# Side-chain substitutions in a nanobody designed against ribosome-binding factor A

The target is ribosome-binding factor A from a Clostridiales bacterium: MSERILRVNSEIQKAISYIIANEIKNPLIKGLITVTKVDTTADLDQCKVYLSIFEEDTKDEVFNQIKHSAGFIRRELARAVDLRKVPFLTFYLDESFAYGSKIDETINKINEDRNN

The starting binder is a nanobody: QVQLQESGGGLVQAGGSLRLSCAVSGISLDDTMFYWYRQAPGKQRELVAIITLGDITQYADSAKGRFTISRDNTKNTVYLQMDNLKPEDTAVYYCNARKDGVSYWGQGTQVTVSS

Here is the predicted structure of the unmutated complex.
């Protein structure tokens, strides 16, 4: 992945994180939500946006509400980033985190150890 | 090699304050998301606070208004300021970093709040 696309991904990730946290007015979009990754094509045409939604009991509804807000999110993204074009957004759930007892199984240097 | 090491835990009386630190090495804080989790004895590990790119913060309901997550990129350290502590805040607190789909965990620090 080019250095330019890595910078674009970082800027889009920050902007969408801000928009979801502060700009969306839909009251059904609530709880702990993070943008964990974005993946933008080199031609800036498409951007995959990965979301973690930590409230398990409302996760699917919140995700559907975010998808229904894609047009608003893209319009706000266009105002927030200085790109030659604003990519079309597609949202995905990132299931690698779970709220509560589930543990992120992505490889790391320190295993979870319960020394309670 | 990426390493996270929590510190600042201890015994504190209810109503008191603690500041937890997570010393980070091997990755840049600028493009890394950080989380604080906690786990009380006999309970599930739960998310407490999040700081994402651009310093956007979010808090679990149990932490809102009392806890503040922050970071200092010059010291490679993430903080959790905990005010007005309650006995139910007693837990092992874990720092978690996430970058490019890879997750890193610290060893945890014990916080004990006495009534």

Residues are numbered sequentially along each chain, not by an antibody scheme. All structures and outcomes here are computed predictions, not measurements.

The site on the target combines a helix face (Q13, K14, S17, Y18), a stretch running from L32 to K37, nearby Y50 and F54, and a loop containing D94, S96 and F97. In the starting model, the binder's CDR1 rests M33 on target V35 and T36, and Y35 on target F54 and F97. CDR2 lies against the helix and target residues 32 to 34, while R98 in CDR3 reaches the loop. Framework residue L47 touches target L32 and F54, and W105 touches target D104.

## Candidate 1: I50→S and I56→W

For I50→S with I56→W, both in CDR2, the prediction is much weaker binding. Binder I50 originally packs against target L32, T34 and F54, and I56 against target Y18. The candidate has no reliable bound model. Serine may leave a hydrophobic patch uncovered, or tryptophan may crowd the helix, but the two effects cannot be separated.

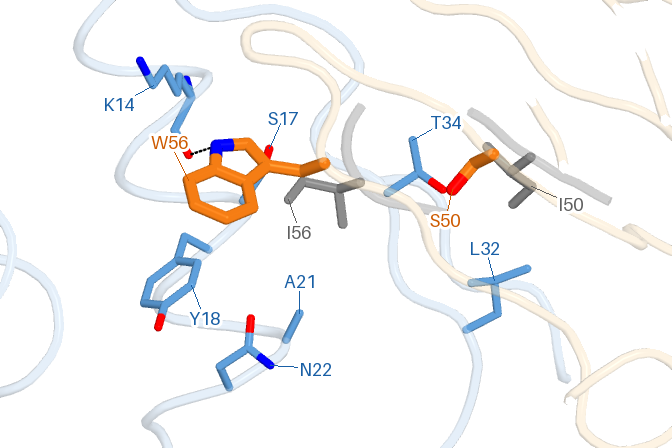
I50→S and I56→W near target Y18, L32 and T34, with old side chains in gray, new ones in orange and target residues in blue. Throughout, dashed lines are the polar contacts of just the one model drawn; the text counts only contacts that most of the models share.

## Candidate 2: L53→Y and Q58→I

Once L53→Y and Q58→I enter CDR2, the predicted interaction weakens sharply. In the starting design, L53 rests on target Q13 and K14, and Q58 hydrogen-bonds to the backbone of target I33. No dependable placement emerges for the candidate. Isoleucine's side chain cannot make that bond, and tyrosine needs more room than leucine, so either could be responsible.

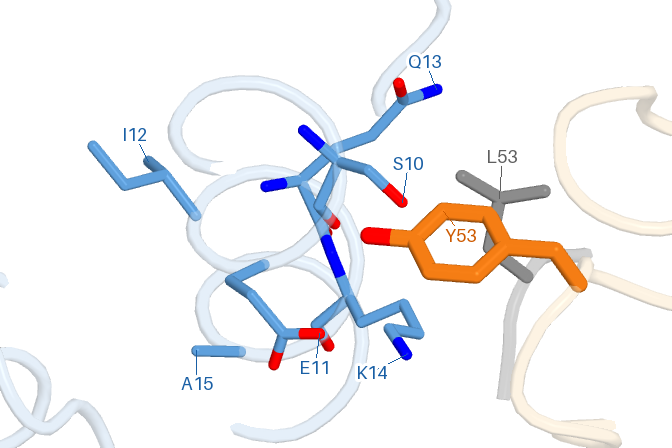
L53→Y beside target Q13 and K14, with the candidate laid onto the earlier design's pose.

## Candidate 3: G101→F

As a result of G101→F in CDR3, predicted affinity increases greatly. Glycine makes no lasting contact with the target, whereas phenylalanine packs against target K37, Y50 and D94. The ring probably covers unused surface, since both a tyrosine ring and the hydrocarbon stem of a lysine make good partners for an aromatic group. This becomes the best design so far.

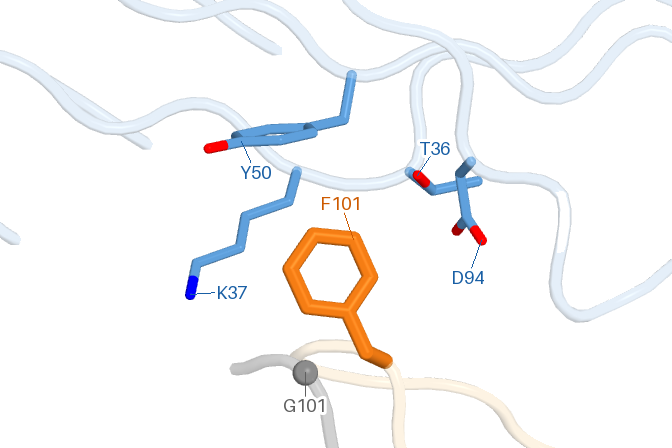
G101→F beside target K37, Y50 and D94.

## Candidate 4: G54→N

G54→N in CDR2 is expected to lower affinity steeply. Glycine only grazes target K14, while asparagine packs against it and hydrogen-bonds to its backbone. Binder Q58 also gains contact with target L32, though binder T52 loses target T34. These contacts do not explain so large a decline. One possibility is that the loop needs a backbone shape that glycine adopts more easily.

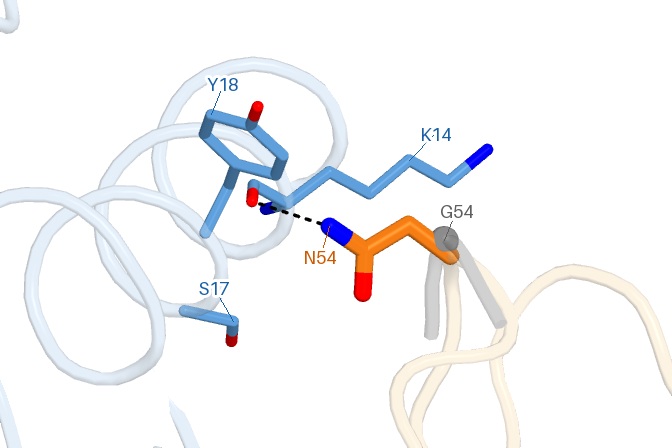
G54→N near target K14, S17 and Y18.

## Candidate 5: Y35→W

The computed verdict on Y35→W in CDR1 is greatly reduced binding. Tyrosine sits against target F54 and F97, but tryptophan leaves both and only brushes target T34. The whole binder shifts, pulling its M33 away from target T34 and V35, and its I50 away from target L32. The double ring seems to fit poorly where a single ring sits well.

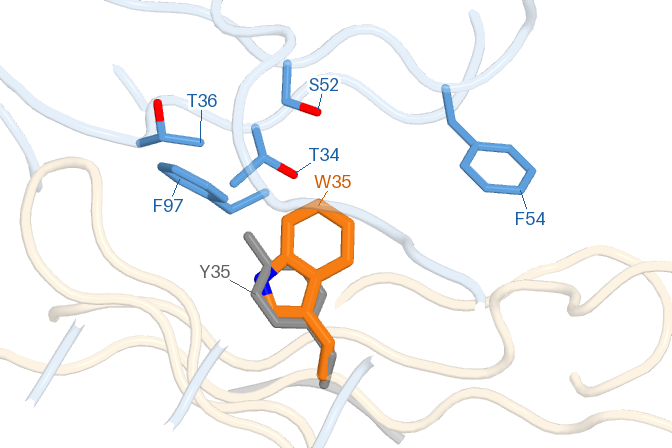
Y35→W among target T34, F54 and F97.

## Candidate 6: M33→H and F101→Y

With M33→H in CDR1 and F101→Y in CDR3, predicted affinity sinks far below that of the best design so far. M33 lies across target T34, V35 and T36, and F101 covers target K37, Y50 and D94. The candidate cannot be placed with confidence. Both substitutions add polar atoms at packed positions, which may be costly, but neither can be blamed individually.

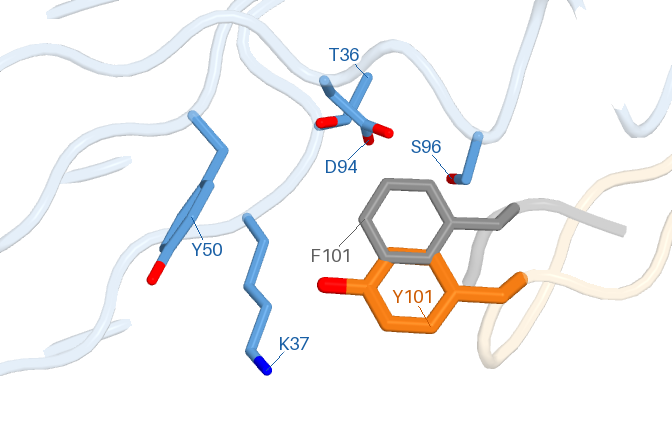
F101→Y near target K37, Y50 and D94.

## Candidate 7: Y104→S

For Y104→S in CDR3, the prediction is essentially no difference. Neither side chain touches the target consistently, which probably explains why the ring can go. Binder M33 loses contact with target T34 and V35 at no evident cost. The substitution is not carried forward.

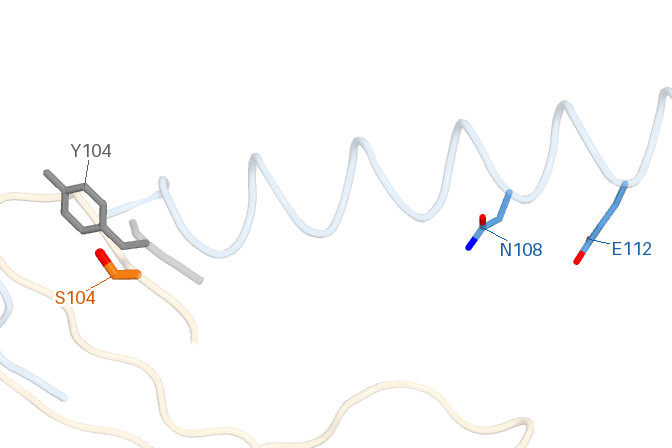
Y104→S with target N108 and E112.

## Candidate 8: Y35→R

Once Y35→R is introduced into CDR1, the modelled interaction weakens drastically. The tyrosine that packs on target F54 and F97 is gone, and no reliable complex is found. A flexible, charged side chain is probably a poor replacement in this hydrophobic setting. Taken with tryptophan, the result suggests that both shape and chemistry matter here.

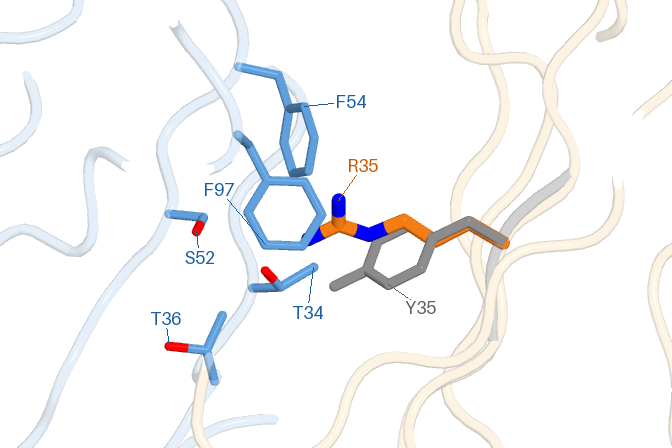
Y35→R near target F54 and F97, with the candidate laid onto the earlier design's pose.

## Candidate 9: L53→F and F101→S

As a result of L53→F in CDR2 and F101→S in CDR3, predicted affinity decreases greatly. The binder's position becomes uncertain, so new contacts cannot be assigned. Serine removes the ring that covers target K37, Y50 and D94, a likely cost given candidate 3. Phenylalanine may also fit less well than leucine against target Q13 and K14.

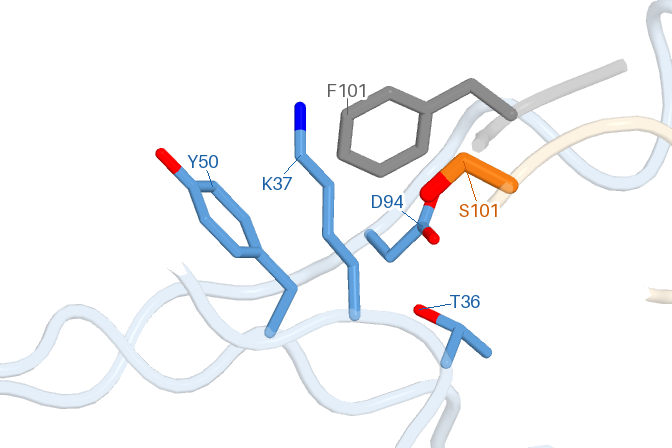
F101→S near target K37, Y50 and D94.

## Candidate 10: V102→L

V102→L in CDR3 is expected to leave affinity about the same. Although it neighbors F101, this position makes no persistent target contact with either side chain. Binder M33 again slips off target T34 and V35, suggesting that those contacts are not decisive. Valine is retained.

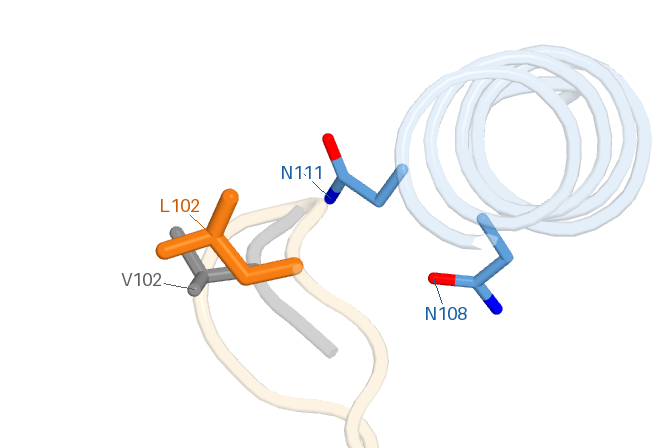
V102→L with target N108 and N111.

## Candidate 11: L53→A

The computed verdict on L53→A in CDR2 is much poorer binding. Leucine spans target Q13 and K14, whereas alanine scarcely reaches K14. Binder T52 also loses target T34, and binder M33 loses target V35. Leucine probably braces the loop against the hydrocarbon portions of these long polar side chains, which a methyl group cannot do.

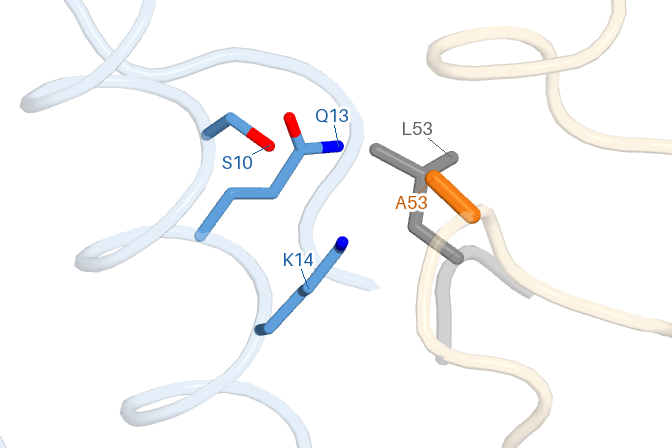
L53→A beside target Q13 and K14.

## Candidate 12: I56→A

With I56→A in CDR2, predicted affinity falls well below that of the best design so far. Isoleucine packs against target S17 and Y18, while alanine keeps no stable contact. The simplest inference is that this position needs enough hydrophobic bulk to reach the helix.

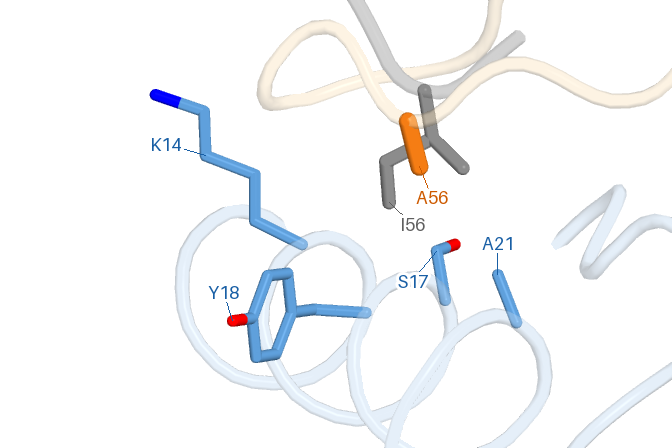
I56→A beside target S17 and Y18.

## Candidate 13: L53→V

For L53→V in CDR2, the prediction is weaker binding, though the loss is smaller than with alanine. Valine still touches target Q13 and K14. Elsewhere, binder W105 gains contact with target D104, and binder M33 loses target V35. The contacts alone do not account for the decline, but the order of leucine, valine and alanine suggests that reach matters.

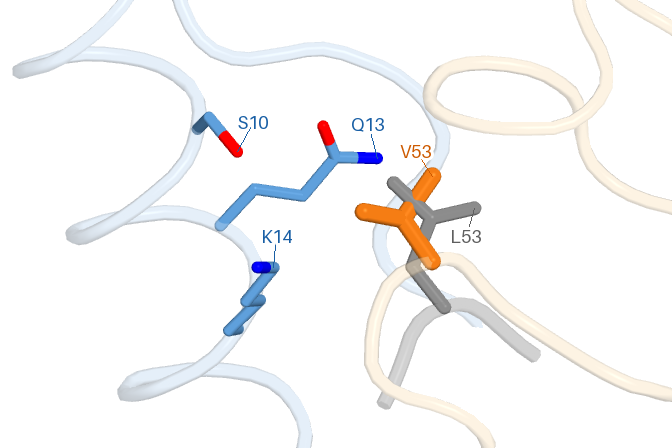
L53→V beside target Q13 and K14.

## Candidate 14: T52→Q

Once T52→Q is made in CDR2, the predicted interaction strengthens. Threonine simply packs on target T34. Glutamine keeps that contact and adds hydrogen bonds to target S17 and the backbone of target V35. Its longer reach and an amide that can both donate and accept apparently let it bridge helix and strand. Although binder I50 loses contact with target L32, this becomes the best design so far, carrying Q52 and F101.

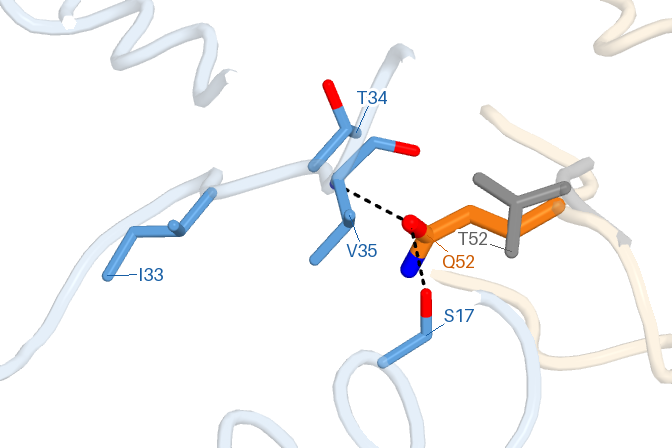
T52→Q among target S17, T34 and V35.

## Candidate 15: Y35→L and R98→I

As a result of Y35→L in CDR1 and R98→I in CDR3, predicted affinity decreases. Leucine keeps tyrosine's contact with target F54 but misses target F97. Isoleucine still packs on F97, yet gives up arginine's salt bridge to target D94 and hydrogen bond to target S96. Binder M33 also loses target V35. Both substitutions remove interactions, so either may contribute.

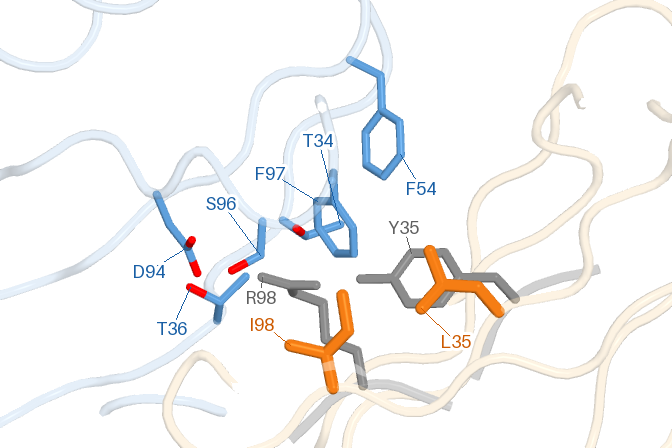
Y35→L and R98→I near target F54, D94, S96 and F97.

## Candidate 16: Q52→K

Q52→K in CDR2 is expected to lower affinity severely. Glutamine packs on target T34 and bonds to target S17 and the V35 backbone, whereas the lysine candidate yields no trustworthy complex. Lysine's side chain cannot accept hydrogen bonds, and it probably places an unpaired charge among neutral groups.

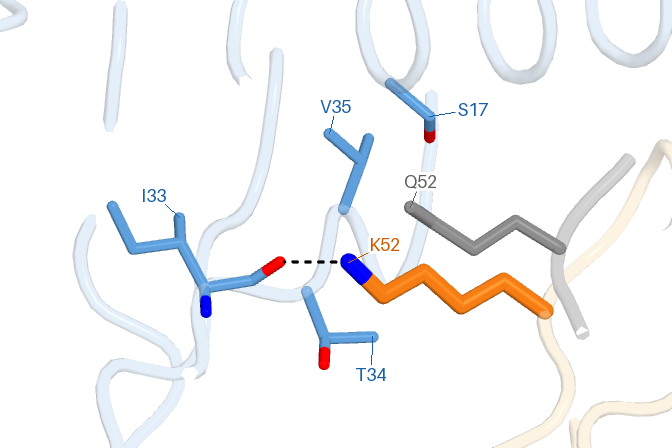
Q52→K near target S17, T34 and V35.

## Candidate 17: I56→V and R98→Y

The computed verdict on I56→V in CDR2 with R98→Y in CDR3 is improved binding. Valine preserves isoleucine's contacts with target S17 and Y18. Tyrosine gives up arginine's salt bridge to target D94 and bond to target S96. In exchange, it packs against target T36, D94 and F97, and hydrogen-bonds to D94 and the F97 backbone. This mix of packing and polar bonding could explain the gain, but neither substitution is tested alone. Both are carried forward.

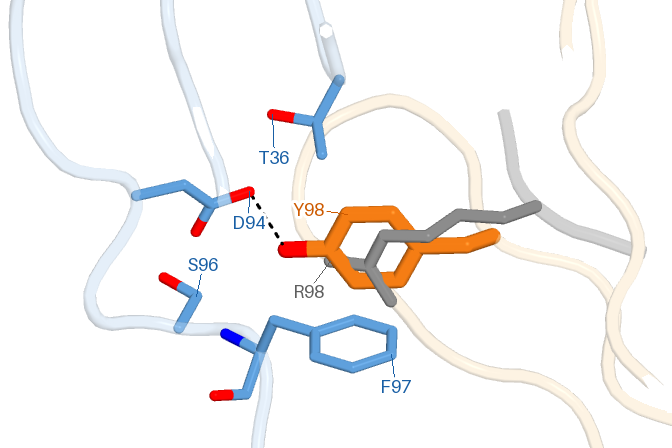
R98→Y among target T36, D94, S96 and F97.

## The final design

Candidate 17 is the best design overall, combining T52→Q, I56→V, R98→Y and G101→F: QVQLQESGGGLVQAGGSLRLSCAVSGISLDDTMFYWYRQAPGKQRELVAIIQLGDVTQYADSAKGRFTISRDNTKNTVYLQMDNLKPEDTAVYYCNAYKDFVSYWGQGTQVTVSS

Its interface is modelled with confidence, and its predicted binding is far stronger than that of the starting design. The model also shows binder Y37 against target Y99, and salt bridges from binder R45 to target D104 and from binder D100 to target K37.

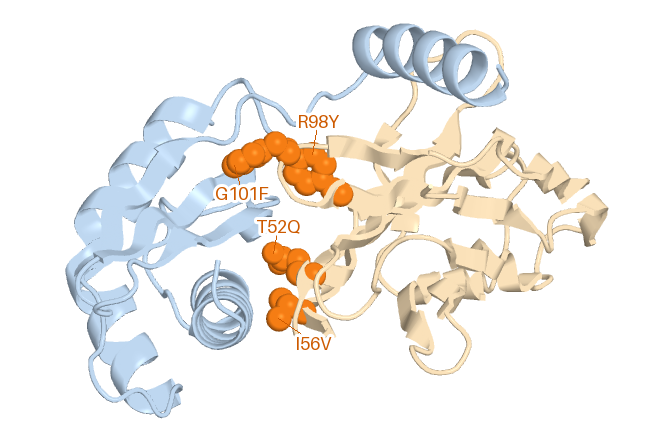
The final complex, with the target in pale blue, the binder in pale orange and side chains that differ from the start as orange spheres.

## What this target wants from a binder

The predictions favor single aromatic rings around the target's strands and its loop from D94 to F97. Phenylalanine at binder position 101 covers target K37, Y50 and D94, and tyrosine at 35 meets target F54 and F97. Tyrosine at 98 offers both packing and hydrogen bonds, so a salt bridge there appears dispensable.

Along the target helix, the predictions favor leucine at binder position 53, a branched hydrophobic residue such as valine or isoleucine at 56, and glycine at 54. Neutral glutamine at 52 links the helix to the neighboring strand. Binder M33, I50 and Q58 also contact the target, but they are changed only in pairs, so their individual importance is uncertain. The substitutions tried at binder positions 102 and 104 make little difference.

The models argue against positive charge at binder positions 35 and 52, tryptophan at 35, shortening leucine 53, and alanine at 56. They also disfavor asparagine at 54 despite its extra hydrogen bond, a reminder that a new contact does not by itself make a better design.